Scientist: The target is acylphosphatase from a Bacteroidota bacterium: MPRARWRVQIFGKVQGVFFRKYAQMTAESLGLGGFVQNEPDGSVLAEIEGEEDALEKFVQWAHRGSPAARVERVVVKKDLPLVGEQAFRITG
The starting nanobody, numbered sequentially along its chain, is: QVQLAESGGGLVQAGGSLRLSCAASGRSLRLYFMGWFRQAPGKERDFVAGIFLGIGLIYYADSVKGRFTITRDNYKNTLYLQMDSLKPEDTAVYYCKGILISLEDEGFERVWGQGTLVTVSS

Modelled complex:
């Protein structure tokens, strides 16, 4: 599978519910690099980089989110430029 | 404390098969993820296959799809990796990884096994 980088924005009850920590563990388990952060509008923003199958699995997970989350919408923008990130970080 | 113990590695000819086992043991196990990684000499650990236990999601790296099969015995907390059609490129130390949710503070704990060597000769 070719490598790609996607932007994933997650809306709902997704802040204050450990969402970013679960996202980090999920991305690490899938071998993905990138970041995840809380946004001022109450959403969670992630950029994920790696094999396309793994990116799709991350998005599948994001529709469920952490156990305490209530995910209402996931928006994906594909075809971001590659950065070469190998680690997945919580940035904010 | 949780421990992971791998077994099943060894020397095999190309085209052959091996089955790896990873047994998880410890009190109050609440596993989020179990999976396999491998490390060839001079390289970083690469994801091979894994399962997210809460959502039942199974994922394989492209390089092993169709050749490797992951299965799990929930009662024994044991993950298996059936490796078929082995290639010299599969030669590596295979590590089992677990990610657990702490019952005390809802934190995460990452646990690695000690690894099991798989050598595939041409």
């Amino acid at each position: 599978m070719p490598r790609a980088r996607w932007r994933v924005q997650i809306f709902g009850k997704v802040q204050g519910v450990f969402f970013r920590k679960y996202a980090q563990m999920t991305a690490e388990s899938l071998g993905l690099g990138g970041f995840v952060q809380n946004e001022p509008d109450g959403s969670v923003l992630a950029e994920i980089e790696g094999e396309e199958d793994a990116l799709e699995k991350f998005v599948q997970w994001a529709h469920r989110g952490s156990p305490a989350a209530r995910v209402e919408r996931v928006v994906v923008k594909k075809d971001l430029p590659l950065v070469g990130e190998q680690a997945f970080r919580i940035t904010g | 404390q949780v421990q992971l113990a791998e077994s099943g590695g060894g020397l095999v000819q190309a085209g052959g098969s091996l089955r790896l086992s990873c047994a998880a043991s410890g009190r109050s196990l609440r596993l989020y993820f179990m999976g396999w990684f491998r490390q060839a000499p001079g390289k970083e650990r690469d994801f091979v296959a894994g399962i997210f236990l809460g959502i039942g999601l199974i994922y394989y790296a492209d390089s092993v799809k169709g050749r490797f099969t992951i299965t799990r015995d929930n009662y024994k907390n044991t993950l298996y990796l059936q490796m078929d059609s082995l290639k010299p490129e599969d030669t590596a130390v295979y590590y089992c990884k677990g990610i657990l949710i702490s019952l005390e503070d809802e934190g995460f704990e990452r646990v690695w096994g000690q690894g099991t060597l798989v050598t595939v000769s041409s």

Colleague: Every structure and every verdict on binding here is a computed prediction, not a measurement.

Scientist: The first round changes the binder's Phe33 to Asn, Phe52 to Ile and Phe108 to Ile. What happens?

Colleague: The combination is predicted to be damaging. In the starting design these rings rest along a target helix: Phe33 in CDR1 on Ser29, Phe52 in CDR2 on Thr26, Ser29 and Leu30, and Phe108 in CDR3 on Lys21, Tyr22 and Met25. The variant has no reliable placement, and no single substitution can be blamed.

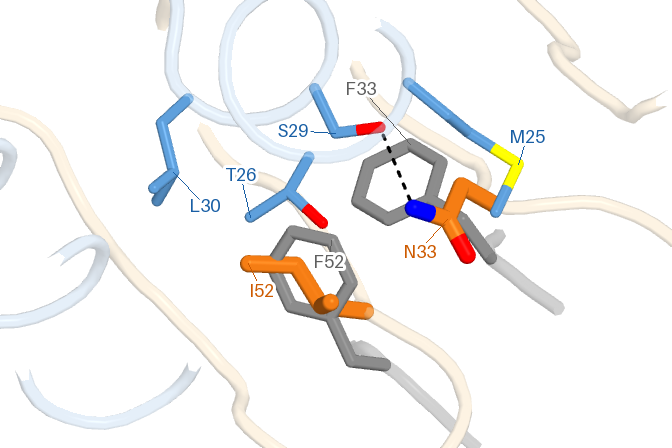
Phe52 to Ile and Phe33 to Asn, with old side chains gray, new ones orange, and target Met25, Thr26, Ser29 and Leu30 blue. In every panel, a dashed line is a polar contact in that particular model; the text follows the consensus of the predictions, so the two can differ.

Scientist: What about Tyr32 to Arg, in CDR1?

Colleague: It comes out behind the starting design in the prediction. The tyrosine lies against the target's Tyr22 and hydrogen bonds to Thr26 and Trp61. With arginine, the binding mode becomes uncertain. A flexible, charged chain probably cannot replace a ring that both packs and positions a hydroxyl.

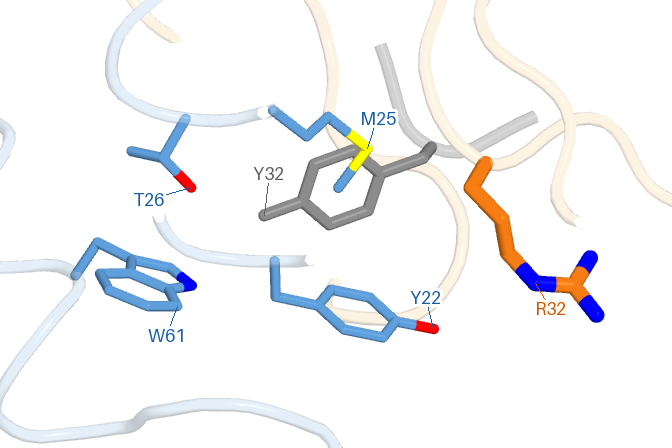
Tyr32 to Arg, with target Tyr22, Met25, Thr26 and Trp61.

Scientist: And Phe52 to Tyr?

Colleague: That is predicted to be damaging, with no dependable pose. Tyrosine keeps the ring but adds a hydroxyl, which may crowd the patch formed by the target's Thr26, Ser29 and Leu30, or be buried without a partner.

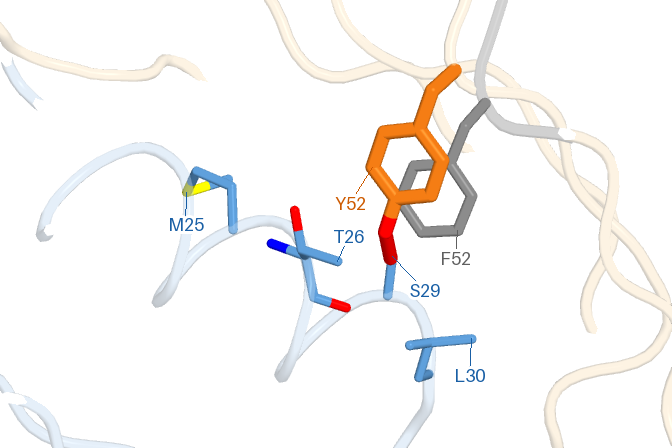
Phe52 to Tyr, with target Met25, Thr26, Ser29 and Leu30.

Scientist: How does Phe52 to Asp fare?

Colleague: The prediction puts it behind, again without a convincing complex. The target residues under the phenylalanine are all uncharged, so the likely cost is stripping water from a carboxylate with nothing positive to offset it.

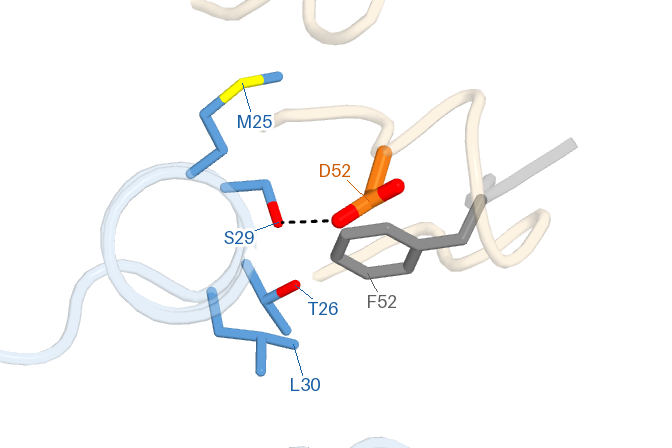
Phe52 to Asp, with target Met25, Thr26, Ser29 and Leu30.

Scientist: What does Phe52 to Ile do on its own?

Colleague: It is predicted to be advantageous and becomes the current lead. Isoleucine keeps the contact with the target's Ser29 and gives up Thr26 and Leu30, so added contact is not the explanation. Taken with tyrosine and aspartate, this suggests the position prefers something compact and nonpolar.

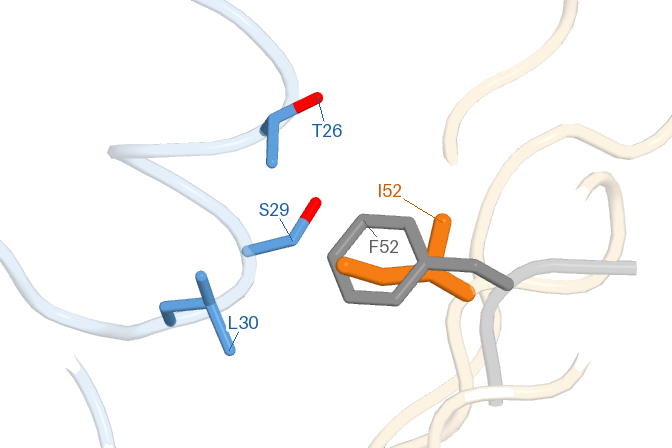
Phe52 to Ile, with target Thr26, Ser29 and Leu30.

Scientist: Next is Glu106 to Asp, in CDR3.

Colleague: This comes out ahead in the prediction and is carried forward. Either acid touches Phe18 in a target loop, but the neighbors shift. The binder's Gly107 gains a backbone hydrogen bond to the target's Lys21, and Phe108 trades the target's Tyr22 for Gln24 and Glu28. The shorter side chain may let CDR3 settle differently against the helix.

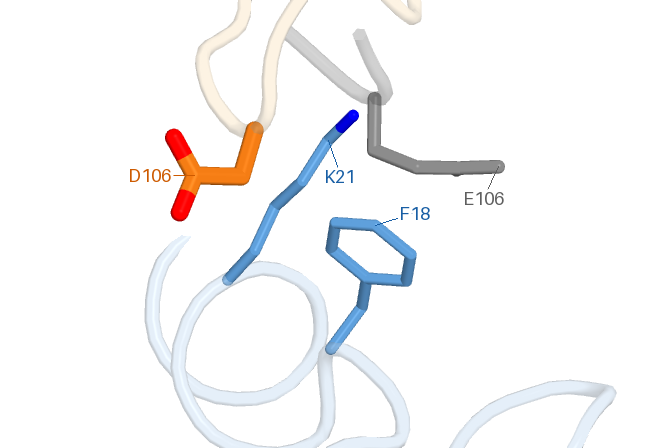
Glu106 to Asp, with the old binder overlaid on the new pose, beside target Phe18 and Lys21.

Scientist: Suppose Arg30 to Ser, Ile55 to Asp and Phe108 to Ile come together?

Colleague: They fall far behind the current lead in the prediction, leaving no trustworthy pose. Arg30, in CDR1, has no stable contact to lose. Ile55, in CDR2, lies on the target's Trp61, and Phe108 covers its Gln24, Met25 and Glu28. Disturbing both patches could be costly, but this round cannot separate the effects.

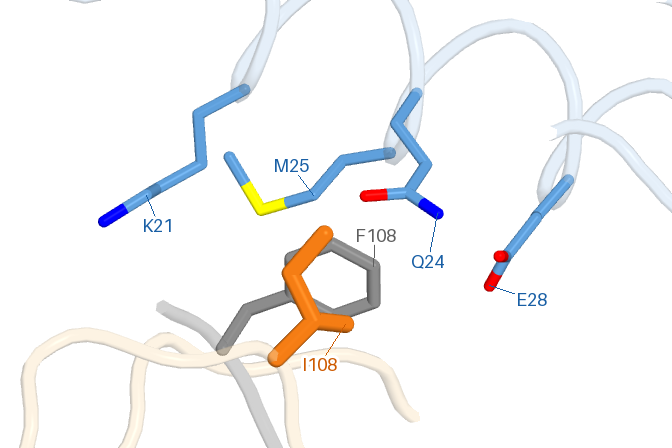
Phe108 to Ile, with target Lys21, Gln24, Met25 and Glu28.

Scientist: What about Leu100 to Arg, in CDR3?

Colleague: It is predicted to be damaging, although neither side chain holds a steady contact with the target. The binder's Gly107 loses its bond to Lys21, and Phe108 slips from the target's Gln24 and Glu28 back to Tyr22. That reverses the shift seen with Asp106, so leucine may help shape the loop.

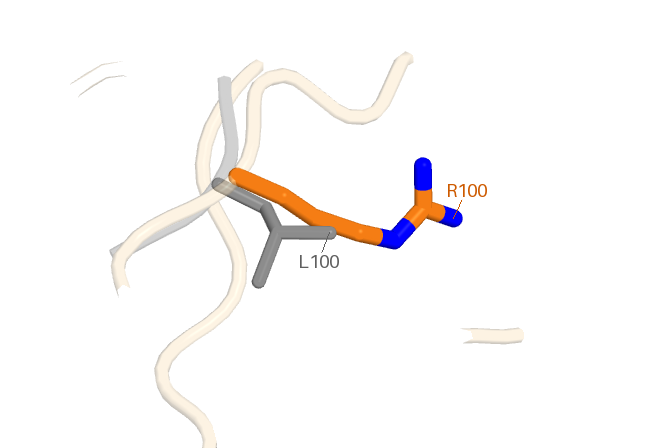
Leu100 to Arg, with no target residue near enough to be drawn.

Scientist: And Phe108 to Ile by itself?

Colleague: It comes out behind in the prediction. Isoleucine keeps the target's Met25 and reaches Lys21, but loses Gln24 and Glu28. The bond from the binder's Gly107 to Lys21 also goes, as does the packing of framework Asp62 on the target's Met1. In this setting, the broader ring seems to seat the loop better.

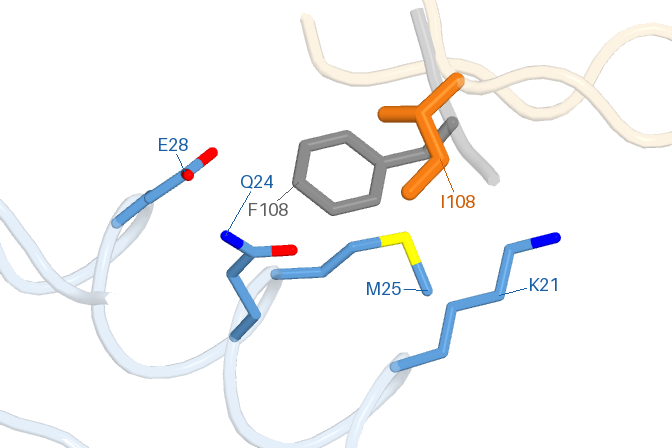
Phe108 to Ile, with target Lys21, Gln24, Met25 and Glu28.

Scientist: How about Ile55 to Asp alone?

Colleague: That is predicted to be severely damaging, and the binder finds no clear placement. Isoleucine offers a hydrophobic surface to the target's Trp61, which a small charged group would presumably cover poorly. This substitution could by itself account for the setback in the earlier combination containing it.

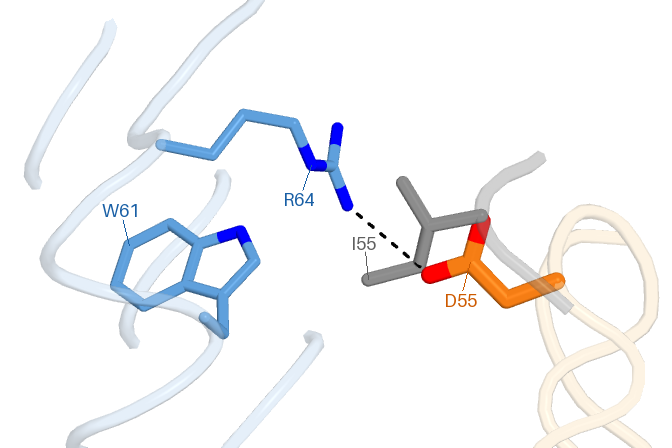
Ile55 to Asp, with target Trp61 and Arg64.

Scientist: What happens with Phe108 to Leu?

Colleague: The prediction places it far behind, with no credible pose to replace the ring's fit on the target's Gln24, Met25 and Glu28. Hydrophobicity alone is evidently not enough. Shape may matter, though the contacts do not explain why leucine fares worse than isoleucine.

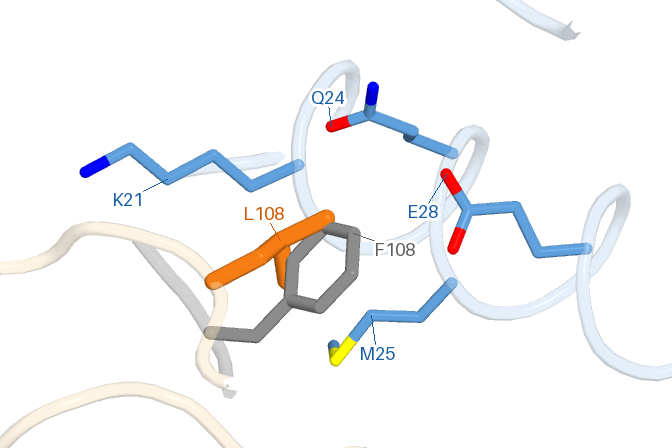
Phe108 to Leu, with target Lys21, Gln24, Met25 and Glu28.

Scientist: The next round combines Phe33 to Ser, Ile101 to Leu and Phe108 to Ile.

Colleague: This set is predicted to be advantageous, and all of it enters the current lead. Ser33 hydrogen bonds to the target's Ser29, where phenylalanine only leaned. In CDR3, Leu101 spans the target's Lys21, Tyr22 and Met25, where isoleucine touched just Met25. Ile108 keeps Gln24 and Met25 but loses Glu28.

Elsewhere, the binder's Tyr32 gains a hydrogen bond to Trp61, its Tyr59 and Asp62 meet the target's Glu51, and its Gly107 lets go of Lys21. Since Ile108 alone is unfavorable, its companions probably compensate or change its surroundings, but neither can be credited individually.

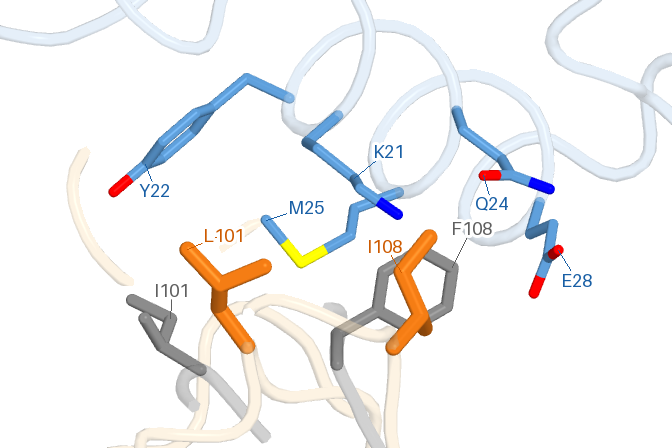
Phe108 to Ile and Ile101 to Leu, with target Lys21, Tyr22, Gln24, Met25 and Glu28.

Scientist: What about Ile99 to Asp, in CDR3?

Colleague: It comes out ahead in the prediction and is kept. Isoleucine touches the target's Met25 and Glu28. Aspartate retains Met25 but sits near Glu28's like charge, which would normally be unfavorable. Meanwhile, the binder's framework Phe47 gains contact with the target's Ser29, Leu30 and Gly31, while its Ile52 leaves Ser29, Tyr59 stops packing on Glu51, and Asp106 leaves Phe18. The binder may be reseating as a whole, since the local contacts do not explain the gain.

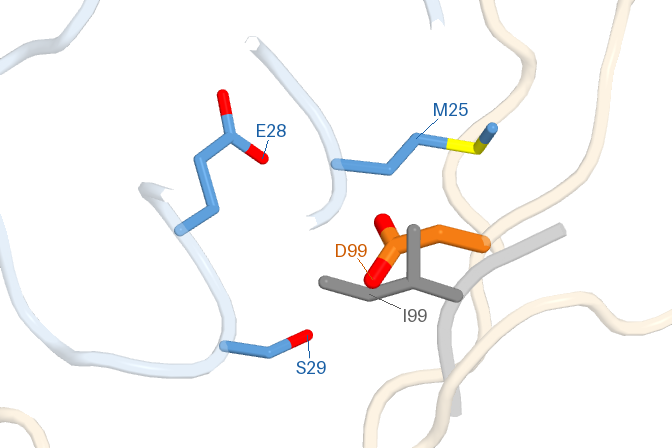
Ile99 to Asp, with target Met25, Glu28 and Ser29.

Scientist: How does Leu100 to Arg do in this new background?

Colleague: Here it is predicted to be strongly damaging. Both side chains only graze the target's Met25, but the binder's neighboring Leu101 loses its hold on that methionine. As before, the harm appears to travel through the loop.

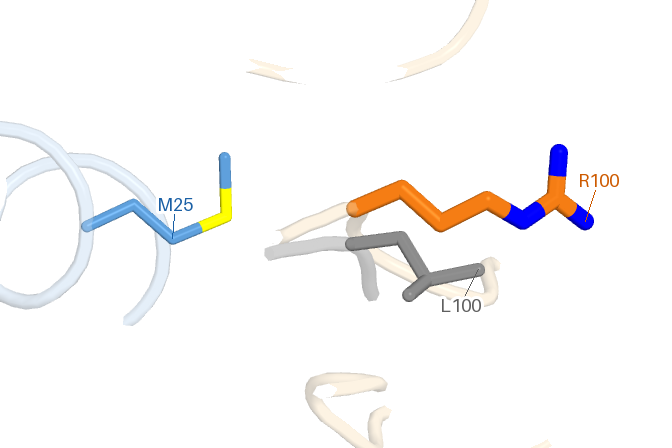
Leu100 to Arg, with target Met25.

Scientist: And Tyr32 to Met?

Colleague: It lands far behind in the prediction, with the pose unresolved. Tyrosine now rests on the target's Tyr22 and Met25 and hydrogen bonds to Thr26 and Trp61. Methionine is hydrophobic but has neither ring nor hydroxyl. Together with arginine, it suggests that this site needs tyrosine's pairing of the two.

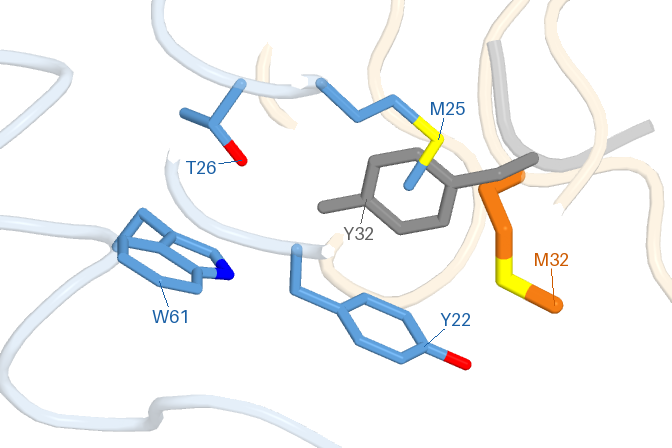
Tyr32 to Met, with target Tyr22, Met25, Thr26 and Trp61.

Scientist: What does Ile52 to Val do?

Colleague: It is predicted to be tolerated, about level with the current lead, which keeps isoleucine. Both side chains touch the target's Thr26, and with valine the binder's Leu57 also reaches the target's Leu30. That fits a preference for a compact, nonpolar residue.

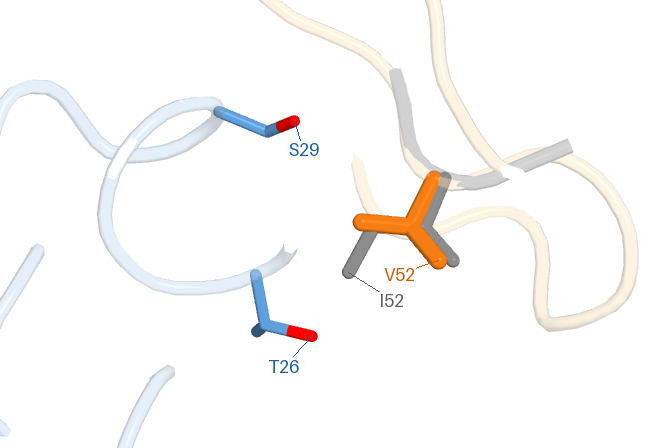
Ile52 to Val, with target Thr26 and Ser29.

Scientist: What about Arg110 to Tyr, in CDR3?

Colleague: Heavy damage is predicted, and no well-defined complex emerges. Arginine forms a salt bridge with the target's Glu28, which a neutral tyrosine cannot reproduce. Either the lost charge or the ring's bulk could be responsible.

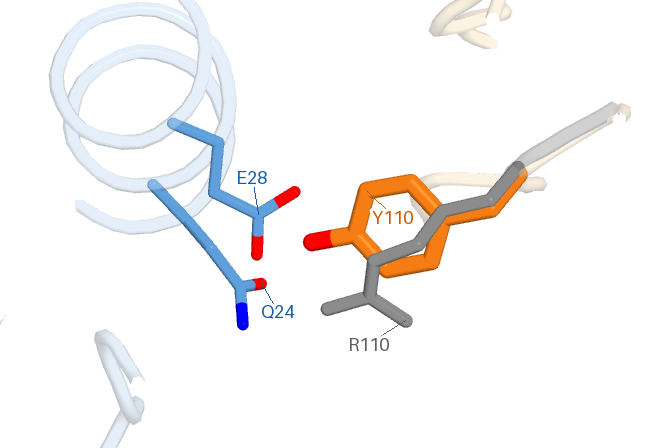
Arg110 to Tyr, with the variant overlaid on the earlier design's pose, beside target Gln24 and Glu28.

Scientist: And Arg110 to Ala?

Colleague: This too comes out far behind in the prediction, without a reliable pose. Alanine is too small to crowd anything, so the likely common cause is losing the salt bridge to the target's Glu28. The positive charge may also offset the binder's Asp99, which lies near that glutamate.

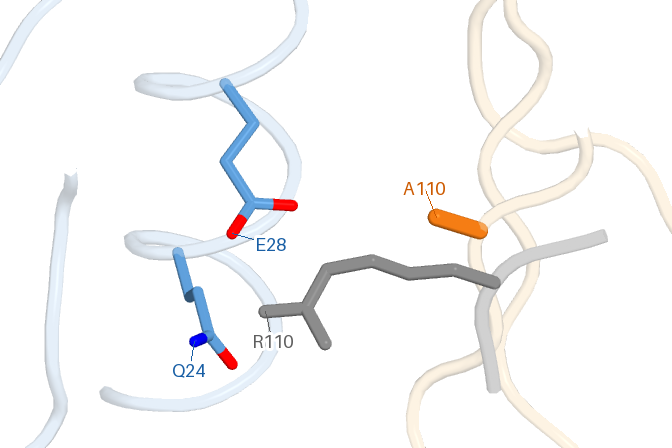
Arg110 to Ala, with target Gln24 and Glu28.

Scientist: Which design is best overall?

Colleague: The one carrying Phe33 to Ser, Phe52 to Ile, Ile99 to Asp, Ile101 to Leu, Glu106 to Asp and Phe108 to Ile. It comes out far ahead of the start in the prediction, with a confidently modelled interface.

Its sequence is: QVQLAESGGGLVQAGGSLRLSCAASGRSLRLYSMGWFRQAPGKERDFVAGIILGIGLIYYADSVKGRFTITRDNYKNTLYLQMDSLKPEDTAVYYCKGDLLSLEDDGIERVWGQGTLVTVSS

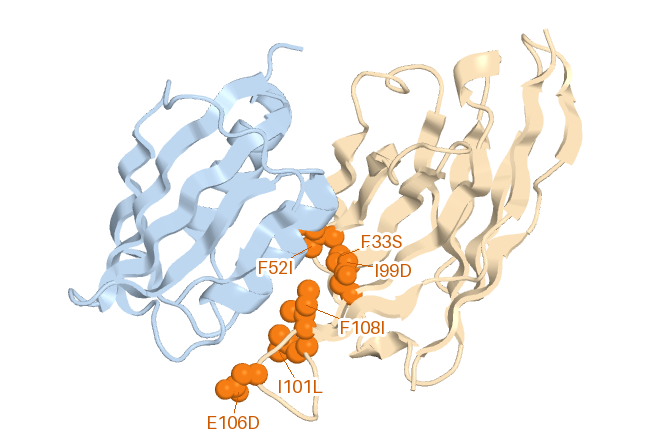
The final complex, with the target pale blue, the binder pale orange, and side chains that differ from the start as orange spheres.

Scientist: So what does this target want from a binder?

Colleague: The predictions favor covering the target helix from Lys21 to Leu30 with well-fitted nonpolar side chains and specific polar anchors. The binder's Tyr32 supplies a ring against Tyr22 and Met25 and hydrogen bonds to Thr26 and Trp61. Its Arg110 supplies positive charge for the target's Glu28, which the binder's Lys97 also pairs with. Binder position 52 suits isoleucine or valine. Ser33, Leu101 and Ile108 are favored as a set, and aspartate is favored at 99 and 106, possibly through how the binder sits.

The modelled interface also uses binder positions that no round tests: Phe47 against the target's Ser29 to Gly31, Tyr59 against its Leu30, Asp53, Ala54 and Lys57, and Lys65 in a salt bridge with that Asp53.

On the binder, the predictions argue against replacing Tyr32 or Arg110, and against tyrosine or aspartate at 52, aspartate at 55, and swapping Phe108 for leucine or isoleucine in isolation. They also disfavor arginine at 100, where leucine seems to support the loop despite hardly meeting the target.